Q: What is the target, and where does the binder sit?

A: It is a bacterial DOMON-like domain-containing protein. The binder, a nanobody, is modelled against a surface made mostly of strands, plus the target's N-terminus and a loop. All structures and binding effects here are computed, not measured.

Q: The sequences are as follows, each numbered sequentially rather than by an antibody scheme.

Target: MTAFSLHPFPDQDSDGVTIRGAIAHTEQALVLSFLLQGNLGGLVLPTATEEKRCDNLWQATCLEMFWAEEGEKNYWELNLAPSGAWNVYAFTGYRTGMREEGRIGEPIITTHRTADSFSLTAELRIGILHLDNAPLRVGVSTVLKHRDSRLSYWALAHPEERPDFHAPKTFLLLV

Starting nanobody: QVQLQESGGGLVQAGGSLRLSCAASGNTDSLYLMGWYRQAPGKEREFVAAINYGGNAFYADSVKGRFTISRDNAKNTVYLQMNSLKPEDTAVYYCASIIFGYWGQGTQVTVSS

This is the structural model for those sequences.
């Protein structure tokens, strides 16, 4: 697995939080692990007893993974809420042709929470997509919702003037 | 700080078995995602297996079905049971705290034909 750290958008305070994780690409799956550490009391991290497929998860705390074949314009986006809610979207090009990816089923999601940490591991079976052009380009990001309703934006890098998780330059992991 | 110490490496014939152990120290967050990597001479270090704190295990395709990762959270110890060993499994095996990038010193596994 490849380890990574996420960075807040320039001029945003970390607010005493760090976001780290790791990713692996197996024959049939992408495996993603997140670890949020620090002052979690200022964050909205809902815990629910039911996992389900939802739209608009990015309006609150949302863990995100993007993947594309090298040299291809099309890509996918996985959204994960701390509650276990999820969705996967397919794009035909940069922010275009967005649709729910119906071939992808429910990921296996496990979570663990302590007083000062939250972790989530997701196993997403992508073998049905028949991506023969390994390795994949992967972007990782997180939207954090704060209890004062502010959003902060976290990514591997922020090459643009505004937060842009879809920018091809942000797909910095090769897995 | 995280400290990782591997043991259980050695010489074994093809088709044989070994069990690696990794004694770890650190806070629970540092030990959330533990794993094994290996490096053969002249090759890049490669992922072998990982296990999260809840016991969910993940494997590289080359070892799936032959290797089993496990952990004892009370002892802060991670294990790798290696069965049906092949000469291509010959490498230095490293225990890792994966998210934080901590590594042990490694233990040599040599599989003879």
């Amino acid at each position: 697995m490849t380890a990574f750290s996420l960075h807040p958008f320039p001029d945003q305070d970390s607010d005493g939080v760090t976001i780290r994780g790791a990713i692996a690409h197996t024959e049939q799956a992408l495996v993603l692990s997140f670890l949020l550490q620090g002052n979690l009391g200022g964050l909205v991290l809902p815990t629910a007893t039911e996992e389900k497929r939802c739209d608009n998860l990015w309006q609150a705390t949302c863990l995100e993974m993007f993947w594309a074949e090298e040299g291809e314009k099309n890509y996918w986006e996985l959204n994960l809420a701390p509650s276990g809610a999820w969705n996967v979207y397919a794009f035909t090009g940069y922010r275009t042709g967005m649709r729910e990816e119906g071939r992808i089923g429910e990921p296996i999601i496990t979570t663990h929470r302590t007083a000062d940490s939250f972790s989530l591991t997701a196993e997403l079976r992508i073998g049905i997509l028949h991506l023969d052009n390994a390795p994949l380009r992967v972007g990782v990001s997180t939207v954090l919702k704060h209890r004062d309703s502010r959003l902060s934006y976290w990514a591997l890098a922020h090459p643009e003037e505004r937060p842009d998780f879809h920018a091809p330059k942000t797909f910095l992991l090769l897995v | 700080q995280v400290q990782l110490q591997e043991s259980g490496g050695g010489l074994v014939q093809a088709g044989g078995s070994l069990r690696l152990s990794c004694a770890a120290s650190g806070n629970t967050d540092s030990l959330y995602l533990m794993g094994w990597y290996r490096q053969a001479p002249g090759k890049e270090r490669e992922f072998v297996a990982a296990i999260n704190y809840g016991g969910n295990a993940f494997y590289a395709d080359s070892v799936k079905g032959r290797f089993t990762i496990s952990r004892d959270n009370a002892k802060n110890t991670v294990y790798l049971q290696m069965n049906s060993l092949k000469p291509e499994d010959t490498a230095v095996y490293y225990c890792a705290s994966i998210i934080f990038g901590y590594w042990g010193q490694g233990t040599q596994v040599t599989v003879s034909s």

Do leucine in place of Tyr32 in CDR1 and tryptophan in place of Tyr53 in CDR2 damage the interface?

A: No, they are predicted to benefit binding. Tyr32 only grazes the target's His112 and Ser119, whereas leucine packs against Leu35 and His112. Tryptophan keeps the contact Tyr53 makes with His112. Better nonpolar packing may explain the gain, though neither substitution can be credited alone. This variant becomes the parent sequence.

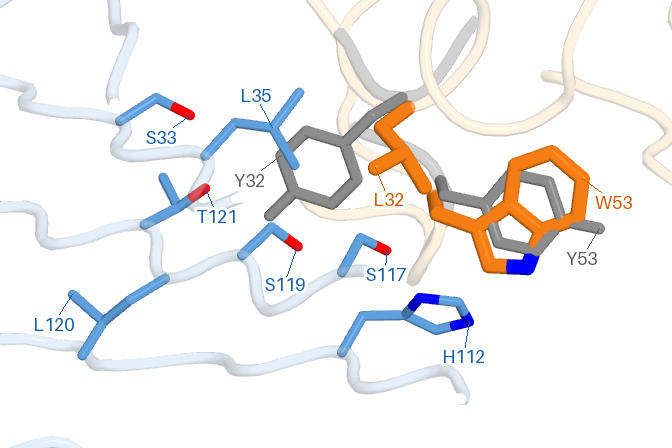
Leu32 and Trp53 near the target's Leu35 and His112, with old side chains gray, new ones orange and target residues blue. Dashes in these pictures mark polar contacts in a single prediction; the text goes by what most predictions agree on, which may be fewer bonds.

Q: How do arginine in place of Asn52 and glutamate in place of Tyr59, both in CDR2, affect the bound state?

A: It is predicted to be greatly destabilised. In the parent, Asn52 hydrogen-bonds to the target's Thr110, and Tyr59 just brushes Thr26. The variant has no reliable docking arrangement, so the cause is unclear.

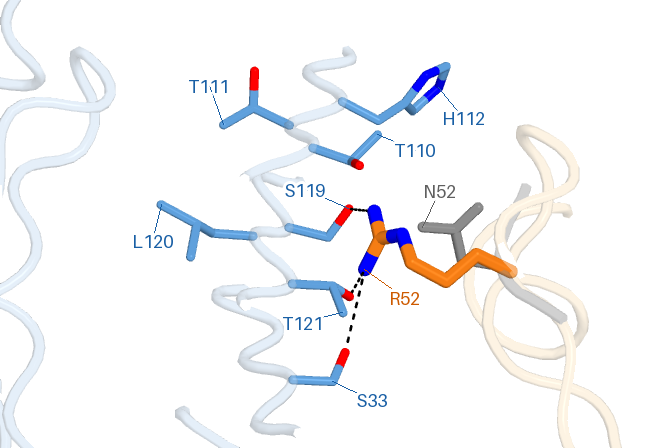
Arginine in place of Asn52, near the target's Thr110 and Thr121.

Q: Are aspartate in place of Trp53 and tyrosine in place of Ile98, in CDR3, harmful or helpful?

A: Very harmful, the predictions say. Trp53 normally rests on the target's His112 and Ile98 on Met1. Losing a ring or crowding Met1 could be responsible, but the variant cannot be placed with confidence.

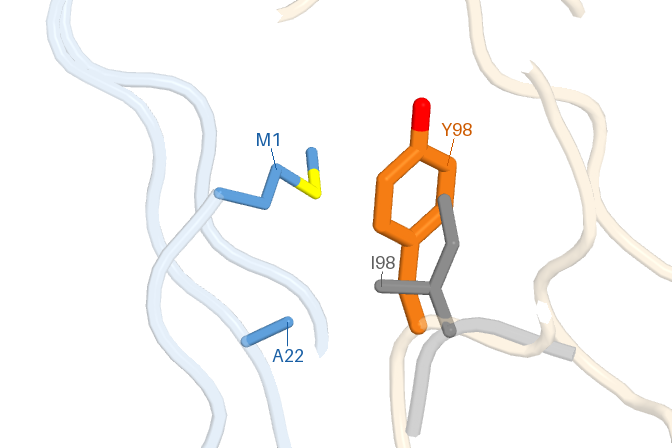
Tyrosine in place of Ile98, near the target's Met1 and Ala22.

Q: Does serine in place of Asn52 damage the interface?

A: Yes, predicted binding suffers badly. The hydrogen bond to the target's Thr110 disappears, and serine hardly reaches Thr110 or Thr121. It is polar, but probably too short to stand in for the amide.

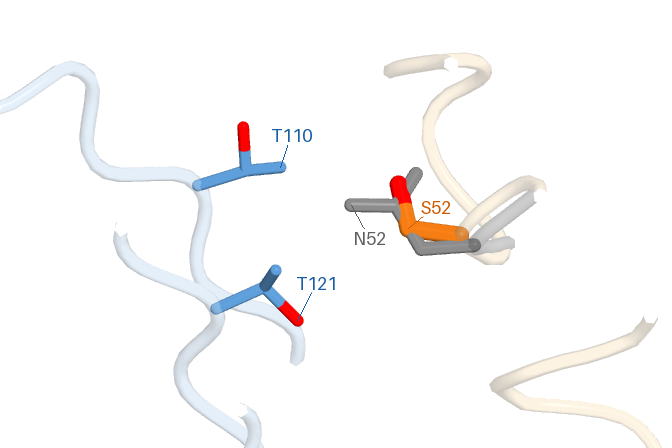
Serine in place of Asn52, beside the target's Thr110 and Thr121.

Q: What does phenylalanine in place of Ile99, in CDR3, do to the bound state?

A: The model finds it stabilised. Isoleucine packs against the target's Arg20 and Gly21. Phenylalanine keeps those contacts and extends over Ser33, Phe34 and Leu35. Glycine has no side chain, which plausibly leaves room for a flat ring. Phe99 joins the parent sequence.

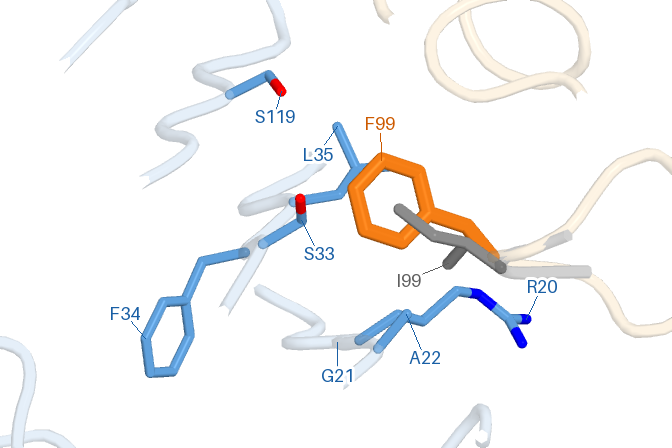
Phenylalanine in place of Ile99, by the target's Arg20, Gly21, Ser33, Phe34 and Leu35.

Q: Is arginine in place of Asn56, in CDR2, harmful or helpful?

A: Neither; it is predicted to be roughly neutral. Asparagine skims the target's Thr110, while arginine packs against Ile108 and forms a salt bridge with Glu123. The cost of desolvating the charges may cancel the benefit. The parent keeps Asn56.

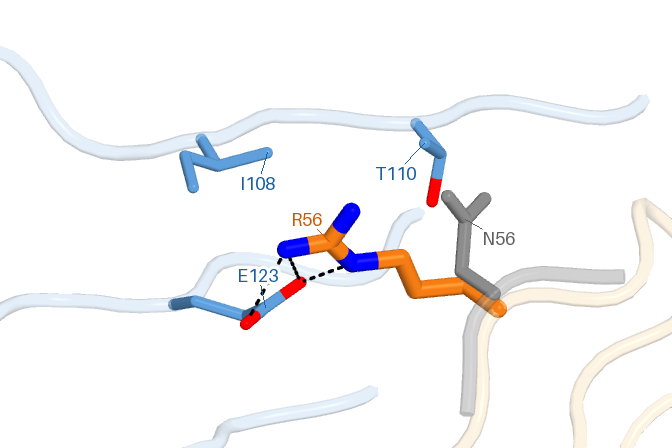
Arginine in place of Asn56, near the target's Ile108, Thr110 and Glu123.

Q: Do leucine in place of Ala50, in CDR2, and isoleucine in place of Trp53 damage the interface?

A: Yes, binding is expected to suffer greatly. Ala50 packs against the target's Met1, but leucine only grazes Val31 and Thr121. Isoleucine still meets His112. The binder's Phe47 and Phe58 gain contacts, while in CDR1 Asp29 loses its hydrogen bond to Ser117, Leu32 leaves His112 and Leu33 leaves Met1. This suggests the nanobody shifts, perhaps displaced by the bulkier residue at 50.

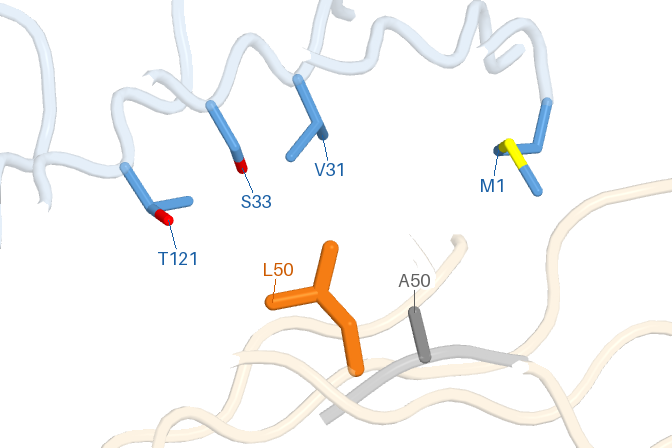
Leucine in place of Ala50, near the target's Met1, Val31 and Thr121.

Q: How would you characterise glutamate in place of Asp29 together with histidine in place of Leu33?

A: The modelled bound state is strongly destabilised. Asp29 hydrogen-bonds to the target's Gln37 and Ser117, despite the like charge of Asp116 nearby, and Leu33 packs against Met1. A longer acid or a polar ring might disturb these contacts, but no dependable pose emerges to show it.

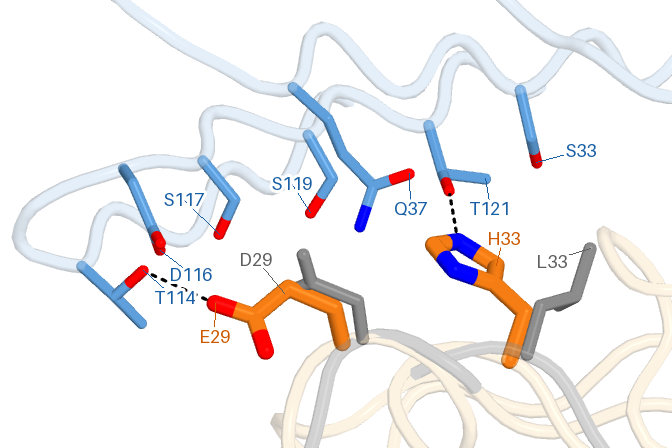
Glu29 and His33, with target residues including Gln37, Asp116 and Ser117.

Q: Are tyrosine in place of Trp53 and leucine in place of Phe100, in CDR3, harmful or helpful?

A: Markedly harmful, by prediction. Tyrosine still packs against the target's His112. Phe100 spans Arg20 and Leu35, whereas leucine reaches only Arg20, and the binder's Asp29 also loses hold of Gln37. The smaller side chain at 100 may loosen this edge, though its effect is not isolated.

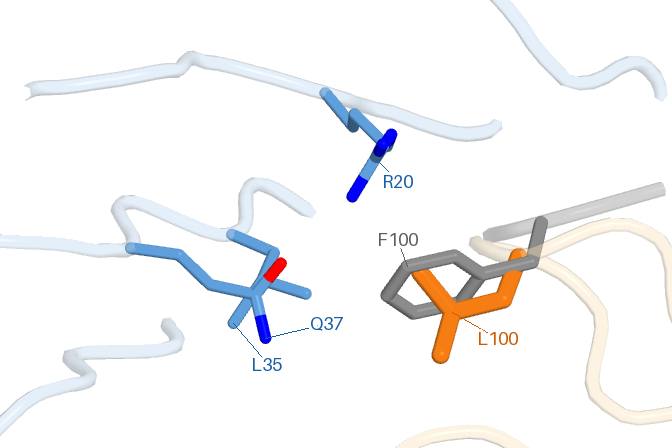
Leucine in place of Phe100, near the target's Arg20, Leu35 and Gln37.

Q: Do aspartate in place of Asn52 and tyrosine in place of Phe99 damage the interface?

A: Yes, predicted binding suffers. Aspartate, whose charged side chain cannot donate a hydrogen bond, loses the one to the target's Thr110. Tyrosine gains hydrogen bonds to Ser33 and the Phe34 backbone but gives up Arg20. Either substitution could account for the decline.

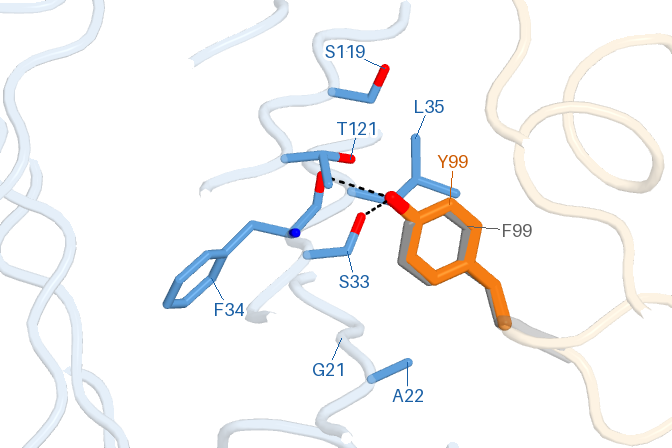
Tyrosine in place of Phe99, by the target's Gly21, Ser33, Phe34 and Leu35.

Q: What is the impact of leucine in place of Phe99?

A: The computed bound state is destabilised. Leucine retains the target's Gly21 and Leu35 but loses Arg20, Ser33 and Phe34, although the binder's Phe100 picks up Gln37. As with isoleucine, being hydrophobic seems insufficient without the ring's breadth.

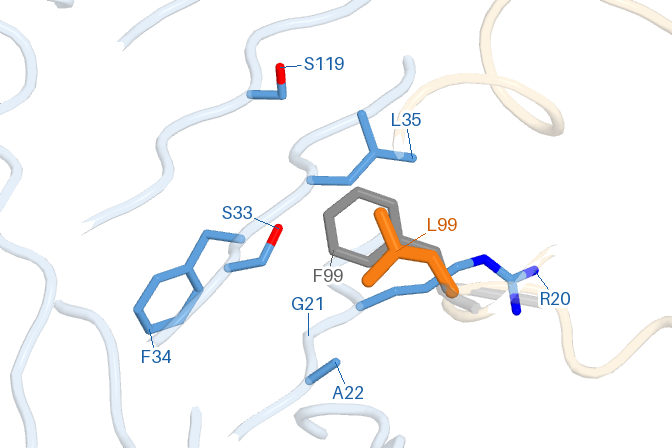
Leucine in place of Phe99, near the target's Arg20, Gly21 and Leu35.

Q: Are tyrosine in place of Asn56 and valine in place of Phe58, both in CDR2, harmful or helpful?

A: They are predicted to help. Phe58 covers the target's Val31, Thr121 and Glu123. Valine instead packs against Met1 and Val31, while Tyr56, where asparagine had little contact, takes over Thr121 and Glu123 and hydrogen-bonds to the latter. The binder's Asn52 also gains a hydrogen bond to Thr121. The substitutions appear complementary, and both enter the parent sequence.

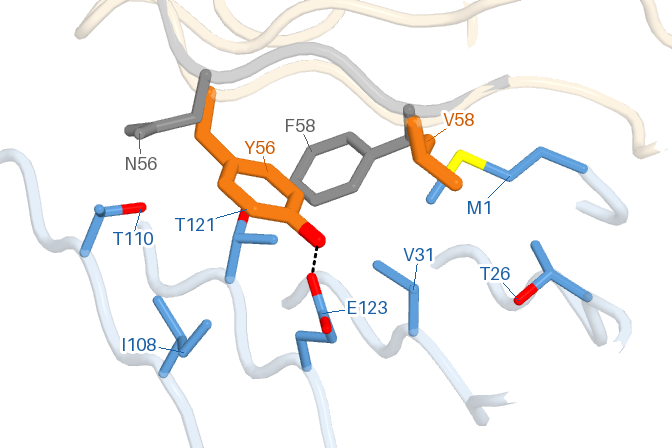
Tyr56 and Val58, by the target's Met1, Val31, Thr121 and Glu123.

Q: Does leucine in place of Val58 damage the interface?

A: No, predicted binding holds about level. Both side chains pack against the target's Met1 and Val31, so the extra carbon seems to add little. Val58 stays.

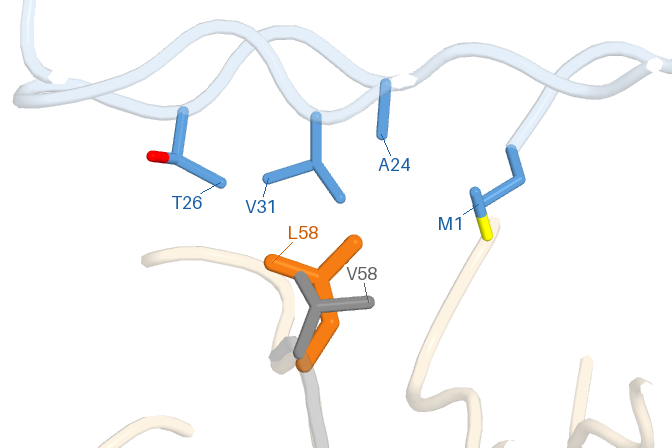
Leucine in place of Val58, beside the target's Met1 and Val31.

Q: How do isoleucine in place of Ala50 and glutamine in place of Phe99 affect the bound state?

A: It is expected to be severely destabilised. The pair adds bulk beside the target's Met1 and removes the ring lying over Gly21 and its neighbours. Either could matter, but the variant's placement is too uncertain to tell.

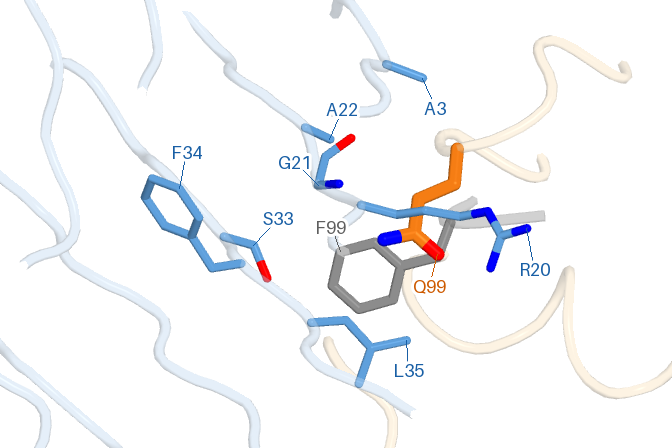
Glutamine in place of Phe99, near the target's Arg20, Gly21 and Leu35.

Q: Are leucine in place of Asn52 and arginine in place of Phe100 harmful or helpful?

A: Very harmful in the model. Leucine cannot make Asn52's hydrogen bonds to the target's Thr110 and Thr121, and arginine may be repelled by Arg20, where Phe100 packs. With no trustworthy pose, these remain guesses.

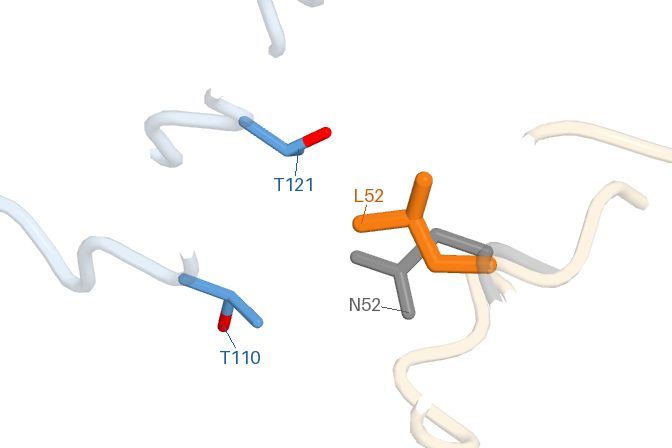
Leucine in place of Asn52, beside the target's Thr110 and Thr121.

Q: Which design is best overall?

A: The one carrying Leu32, Trp53, Tyr56, Val58 and Phe99. It is predicted to bind far better than the starting nanobody, with a confidently modelled interface.

Final nanobody: QVQLQESGGGLVQAGGSLRLSCAASGNTDSLLLMGWYRQAPGKEREFVAAINWGGYAVYADSVKGRFTISRDNAKNTVYLQMNSLKPEDTAVYYCASIFFGYWGQGTQVTVSS

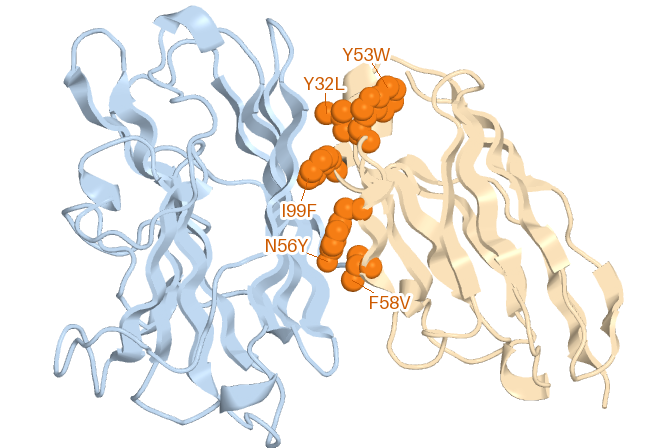
The final complex, with the target pale blue, the binder pale orange and side chains that differ from the start as orange spheres.

Q: What does this target want from a binder?

A: The predictions favor phenylalanine at binder position 99, spread across the target's Arg20, Gly21 and Ser33 through Leu35, and asparagine at 52, hydrogen-bonding to Thr110 and Thr121. Single substitutions support both choices.

From paired substitutions, they more tentatively favor Leu32 and Trp53 around His112, Phe100 over Arg20 and Leu35, Asp29 bonding to Gln37 and Ser117, and Tyr56 at Glu123 alongside valine or leucine at 58. The target's Met1 is cradled by the binder's Leu33, Phe47, Ala50, Val58 and Ile98, with Tyr37 bonding to its backbone.

They argue against aliphatic side chains at 99, replacing Asn52 and, less certainly, adding bulk at 50 or polarity around Met1. A new salt bridge or hydrogen bond does not guarantee better predicted binding.